A minibinder against the small subunit of 3-isopropylmalate dehydratase

The target, 3-isopropylmalate dehydratase small subunit: MDKFTIHQGVAAPMLQINIDTDAIIPSREMKLVSKQGLGEGLFAGWRYTLPNGREPSADFVLNQMQYKNTSILLAGDNFGCGSSREHAVWALKEYGIKAVIAPGFGSIFYHNCIRNGILPVVLENDEVLALAKHVEQNPQTSQVHINLLKCEVSAVDVSSPSTADDASASTVKSPQFSFSILPAQQAMLLEGLDGIALTLKSKSKIQNFKQAYQQQYPWLA

The starting binder: SDEILVALAMLIFEESKEMYDKGDDVLELVDLYISQLEDYYEENPDNEDIKLLIEFLKIIRKKGDVKKLLKVLEEAIKNGSKKPVIEFVKKNN

The site was largely helical. One side presented target residues Ser107, Ile108, His111 and Arg115, and the other Gly195, Ile196, Thr199, Leu200 and Ile206, with Leu182 and Asp194 in nearby loops. The 93-residue binder met this surface mainly through its first two helices. Below, residues numbered above 100 belong to the target, and all others to the binder unless stated.

All structures and outcomes here were computed, and no affinity was measured. Each trial was compared with the reference, the best design up to that point, initially the starting binder.

Trial 1 made p.Ala7Gly + p.Leu11Ile in helix 1, where Ala7 had rested on target Ile206 and Leu11 on Gly195 and Ile196. Predicted affinity rose, and the variant became the reference. Gly7 only grazed the target, while Ile11 lay against Ala184 and Gly195. Binder Ile4, Met10 and Ile77 gained contacts, although Tyr40 lost its hydrogen bond to Asp194. Removing a methyl group and moving a branch point may together have let the helix settle more favorably.

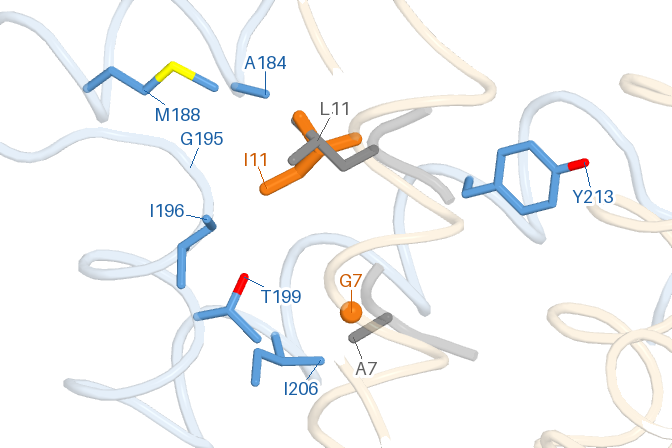
p.Ala7Gly + p.Leu11Ile near Ala184, Gly195, Ile196 and Ile206, with old side chains gray, new ones orange and target residues blue. Throughout, dashed lines are the polar contacts of just the one model drawn; some don't hold up in repeat predictions, and the text doesn't count them.

Trial 2 introduced p.Leu32Trp + p.Gln36Met in helix 2. Leu32 had packed against target Arg115, and Gln36 against Ile196. The predicted effect was strongly negative, and no reliable bound arrangement emerged. A bulky indole may have crowded Arg115, or the loss of the polar amide may have mattered.

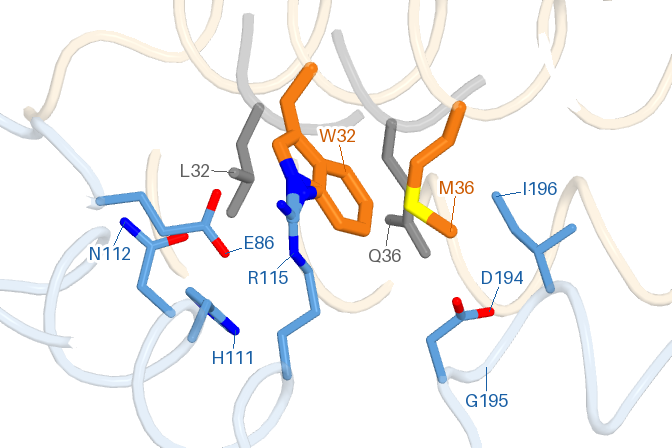
p.Leu32Trp + p.Gln36Met beside target His111, Arg115 and Ile196.

In trial 3, p.Glu18Phe + p.Leu29Met changed a helix 1 residue touching target Leu182 and a helix 2 residue touching His111. Predicted affinity fell sharply. Phe18 found no lasting partner, whereas Met29 reached both Ile108 and His111. Ile11 left Ala184 and Met19 left His111, suggesting a shift of helix 1 that the restored Tyr40 hydrogen bond did not offset.

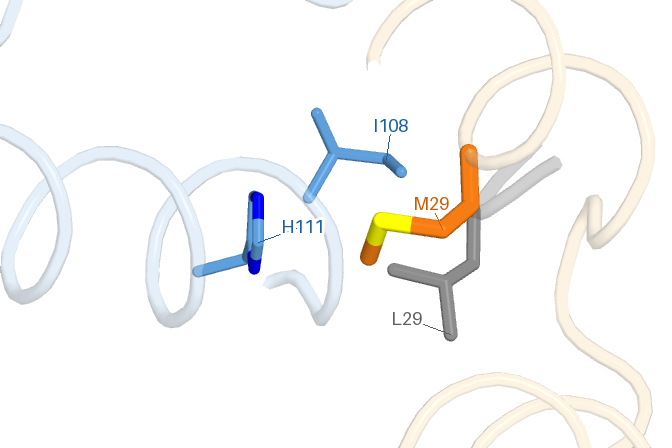
p.Leu29Met with target Ile108 and His111.

Trial 4, p.Tyr20Lys + p.Gly23Lys, altered helix 1 and the following loop, at positions without steady target contact. The pair was predicted to weaken binding. Neither lysine engaged the target, but Glu15 and Met19 stopped packing on His111. The effect was probably indirect, perhaps because glycine permits turn geometries that lysine adopts less readily.

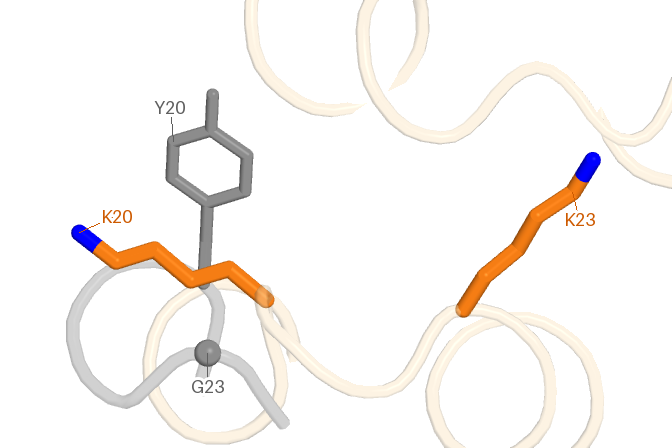
p.Tyr20Lys + p.Gly23Lys, with no target residue near enough to be drawn.

Trial 5 combined p.Glu28Gln + p.Leu32Gly in helix 2, whose original side chains lay on target Ile108 and Arg115, respectively. A large fall in predicted affinity followed, and the binder could not be placed with confidence. Glycine removes a packing surface and tends to destabilize helices, though the lost charge at position 28 could also have contributed.

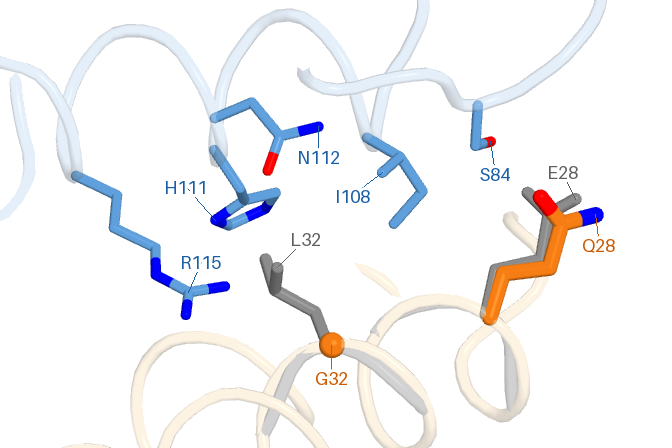
p.Glu28Gln + p.Leu32Gly laid onto the earlier design's pose, near target Ser84, Ile108 and Arg115.

Trial 6 tested p.Leu8Thr + p.Glu18Lys in helix 1. Leu8 had contacted target Ile196 and Thr199, and Glu18 had contacted Leu182. Predicted affinity was essentially unchanged, so the reference stayed. Thr8 merely brushed Thr199, while Lys18 still lay on Leu182, presumably through its methylene groups. New hydrogen bonds, from Lys22 to Ser107 and from Gln36 to His111, may have balanced the lost packing.

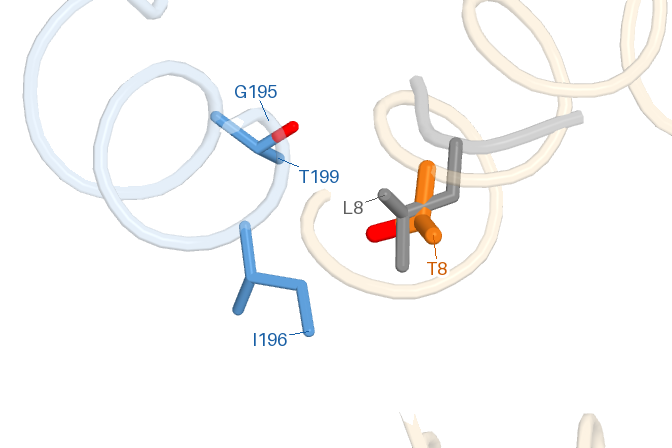
p.Leu8Thr with target Gly195, Ile196 and Thr199.

In trial 7, p.Phe13Tyr + p.Leu29His replaced a helix 1 ring resting on target Tyr213 and Tyr217, and the leucine against His111. The predicted effect was large and negative, leaving no dependable model of the complex. Both replacements put polar atoms into previously nonpolar side chains, and burying either may have been costly.

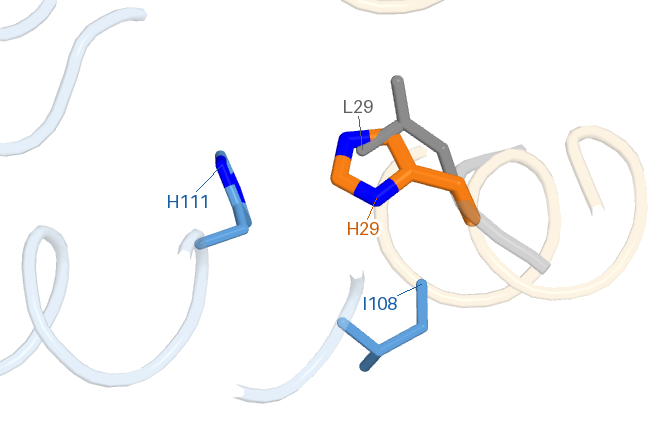
p.Leu29His with target Ile108 and His111.

Trial 8 made p.Leu29Met + p.Asp39Gln in helix 2. Leu29 had packed on target His111, while Asp39 had no regular partner. Predicted affinity dropped steeply. Met29 again reached Ile108 and His111, Gln39 stayed clear, and the contacts of Ile11 with Ala184 and Glu18 with Leu182 disappeared. Every variant altering Leu29 had fared badly, which suggested that its compact, nonpolar shape mattered, although it was never replaced alone.

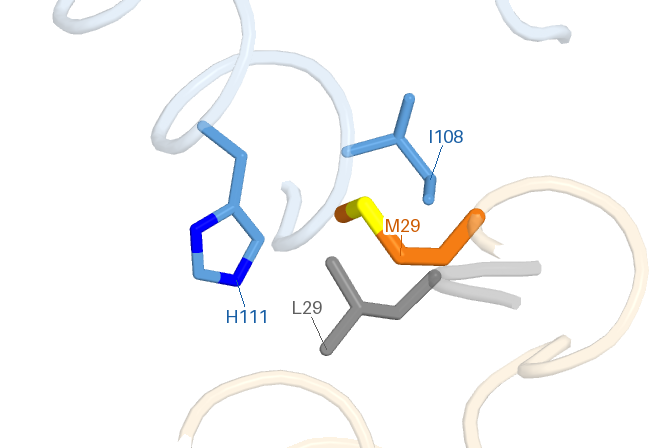
p.Leu29Met beside target Ile108 and His111.

Trial 9 brought in p.Leu37Ile + p.Glu74Asp. Leu37, in helix 2, had touched target Ile196, and Glu74, in helix 4, had touched Leu220. The predicted effect was neutral, and neither replacement was kept. Ile37 preserved the hydrophobic contact, while the shorter Asp74 lost hold of Leu220, an apparently dispensable interaction.

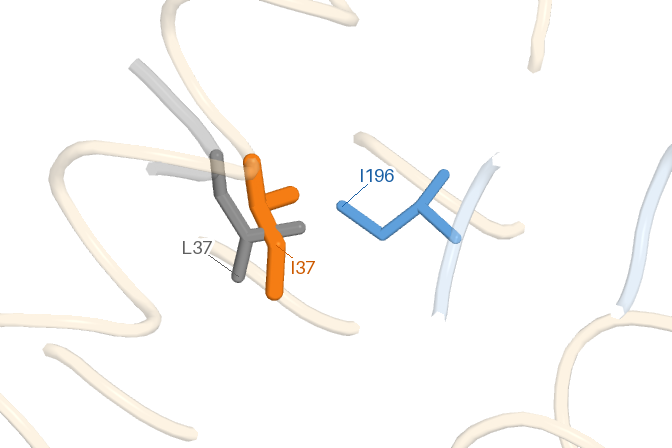
p.Leu37Ile with target Ile196.

Trial 10 paired p.Phe13Ile + p.Lys78Ile. Phe13 had lain against target Tyr213 and Tyr217, and Lys78, in helix 4, against Leu220. Together they were predicted to strengthen binding, and both entered the reference. Ile13 made no steady target contact, while Ile78 packed on Leu220. A nonpolar neighbor may have suited that leucine better than lysine did, but relief of crowding at position 13 was also possible.

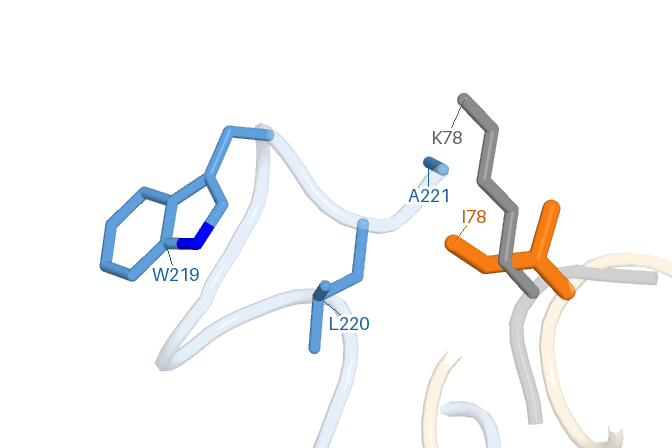
p.Lys78Ile near target Trp219, Leu220 and Ala221.

Trial 11 comprised p.Glu43Lys + p.Ile50Phe + p.Glu55Lys, the first in helix 2 and the others in helix 3. None of the old residues held a steady target contact in the reference. Predicted affinity rose, and all three were carried forward. Phe50 reached target Ile196, while the lysines remained unengaged. Tyr33 and Gln36 gained hydrogen bonds to Arg115 and Tyr40 regained its bond to Asp194, though Asp24 lost its bond to Ser107. The larger ring plausibly filled space beside Ile196, but the charge reversals may have shared the credit.

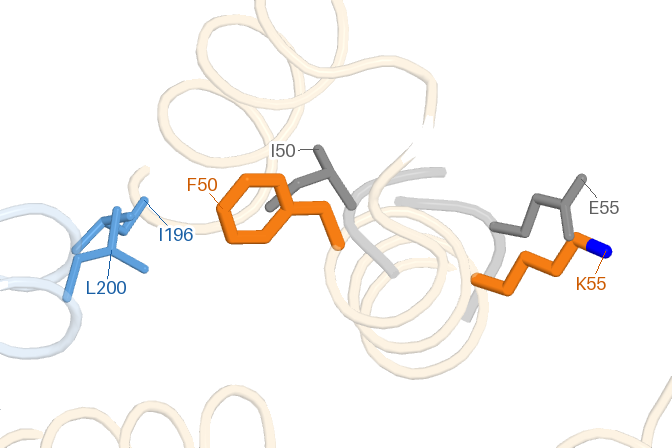
p.Ile50Phe and p.Glu55Lys, with target Ile196 and Leu200.

In trial 12, p.Glu18Ser + p.Gly23Lys + p.Ile78Lys changed the residue on target Leu182, the noncontacting loop glycine, and an isoleucine that by then only skimmed Tyr213. The combination was predicted to weaken binding greatly. Ser18 still touched Leu182, and neither lysine found a partner. Glu14 lost its packing on Ala184 and Glu15 its salt bridge to Arg115. As in trial 4, lysine at position 23 accompanied disturbed helix 1 contacts, hinting at a structural role for the glycine.

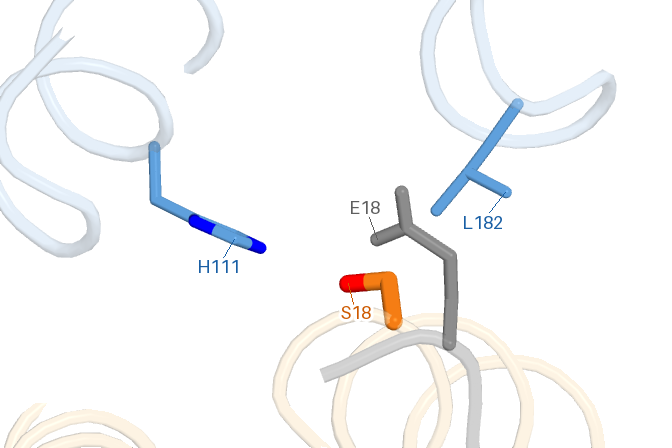
p.Glu18Ser with target His111 and Leu182.

Trial 13 made p.Gln36Glu + p.Tyr40Lys + p.Phe50Ile. Gln36 had donated or accepted a hydrogen bond at target Arg115, Tyr40 had bonded to Asp194 and packed on it and Ile196, and Phe50 had rested on Ile196. Predicted affinity fell a long way. Glu36 formed a salt bridge with Arg115, and Lys40 formed one with Asp194 while still touching Ile196, which Ile50 scarcely reached. Ion pairs must pay for shedding water, and these probably could not compensate for the aromatic cover removed from Ile196.

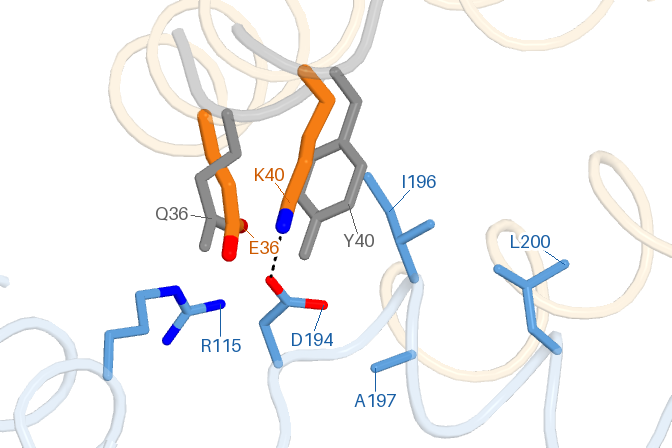
p.Gln36Glu and p.Tyr40Lys near target Arg115, Asp194 and Ile196.

Trial 14 applied p.Tyr33Met + p.Tyr40Phe to helix 2, where Tyr33 had hydrogen-bonded to target Arg115 and Tyr40 had engaged Asp194 and Ile196. The predicted effect was severely negative, with no trustworthy placement of the binder. Both hydroxyls were gone, possibly leaving charged target groups poorly solvated, and the missing ring at position 33 may have altered packing too.

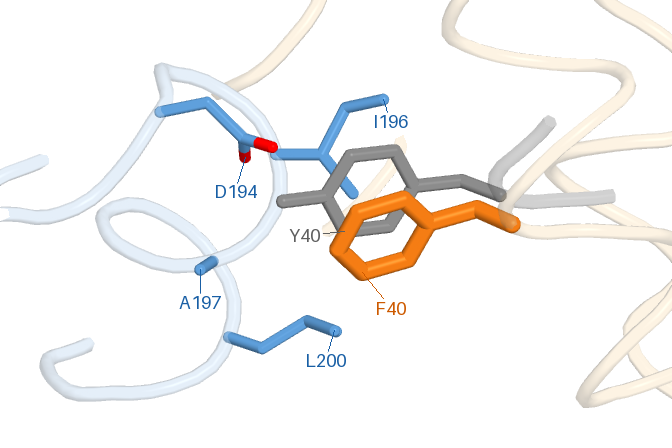
p.Tyr40Phe with target Asp194, Ile196, Ala197 and Leu200.

Trial 15 tested p.Leu37Tyr + p.Asn79Phe. Leu37 had packed on target Ile196, whereas Asn79, in helix 4, had no steady contact. Predicted affinity held about level, and the reference was retained. Tyr37 kept the Ile196 contact, Phe79 reached Leu220 and Ile11 met Met188, but Glu28, Tyr33 and Tyr40 lost their hydrogen bonds to the target. Added packing may have offset these losses, and the tyrosine bonds themselves did not appear indispensable.

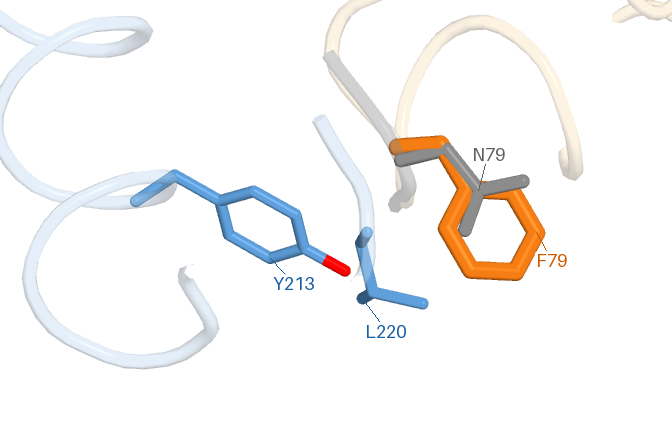
p.Asn79Phe with target Tyr213 and Leu220.

In trial 16, p.Asp2His + p.Gln36Val replaced a helix 1 residue in slight contact with target Lys210 and the glutamine bonded to Arg115. Predicted affinity plunged, and the binder's position became uncertain. Valine cannot form that bond and is a poorer helix former. With methionine and glutamate also appearing in poor variants, a neutral amide seemed suited to position 36, although other replacements always accompanied them.

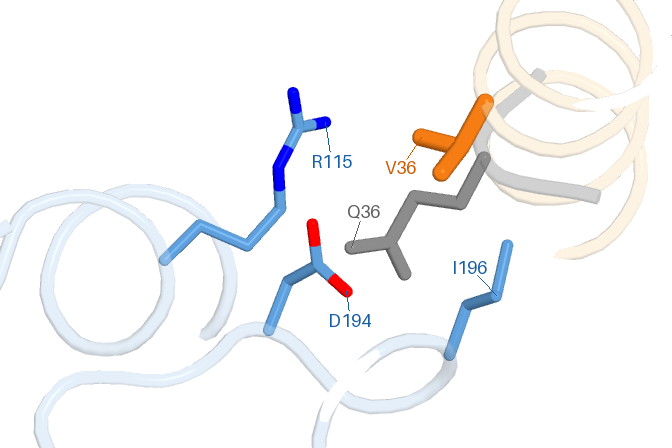
p.Gln36Val with target Arg115, Asp194 and Ile196.

Trial 17 made p.Glu18Tyr + p.Met19Ala in helix 1, at residues that had packed on target Leu182 and His111, respectively. The pair was predicted to weaken binding substantially. Both new side chains only glanced off Ser107, while Glu14 lost Ala184, and Glu15 and Tyr33 lost their polar links to Arg115. Trading flexible chains for a ring and a methyl group probably unseated this end of the helix.

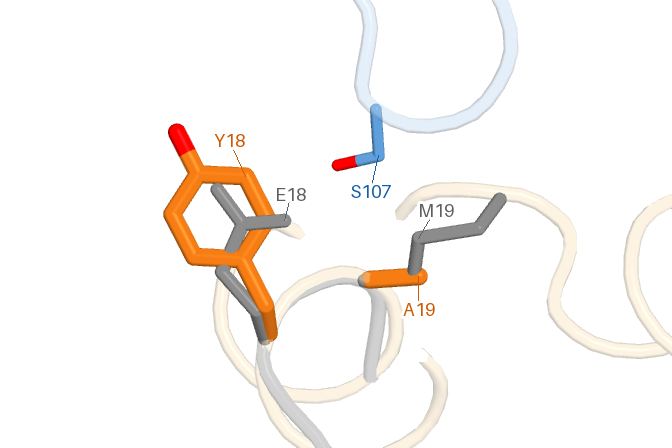
p.Glu18Tyr + p.Met19Ala near target Ser107, with the old binder laid onto the new pose.

The best design overall came from trial 11 and carried p.Ala7Gly + p.Leu11Ile + p.Phe13Ile + p.Glu43Lys + p.Ile50Phe + p.Glu55Lys + p.Lys78Ile. Its interface was modelled with confidence, and its predicted affinity stood far above that of the starting binder.

Its sequence: SDEILVGLAMIIIEESKEMYDKGDDVLELVDLYISQLEDYYEKNPDNEDFKLLIKFLKIIRKKGDVKKLLKVLEEAIINGSKKPVIEFVKKNN

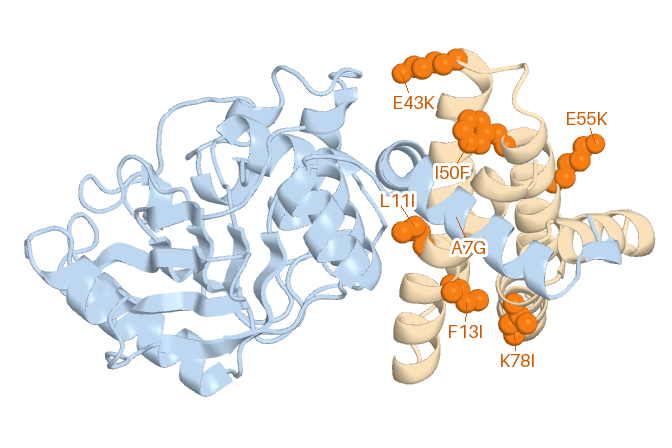
The whole final complex, with the target pale blue, the binder pale orange and side chains that differ from the start as orange spheres.

The predictions favored hydrophobic cover over target Gly195 and Ile196, supplied by binder Leu8, Ile11, Leu37 and the rings of Tyr40 and Phe50, with a small residue at position 7. Position 37 accepted isoleucine or tyrosine. Around target His111 and Arg115, they favored nonpolar Met19, Leu29 and Leu32 alongside the polar groups of Glu15, Tyr33 and Gln36. Glu28 reached target Ser84 and Ile108, and Glu14 bonded to the backbone of Ala184. Against Leu182, position 18 appeared to suit a long, flexible chain of either charge.

Because replacements always came in groups, these preferences remained inferences. The predictions argued against replacing Leu29, Gln36 or the loop's Gly23, against greatly enlarging or shrinking Leu32, against aromatic rings at position 18, and against giving up the aromatic packing on Ile196 in exchange for salt bridges.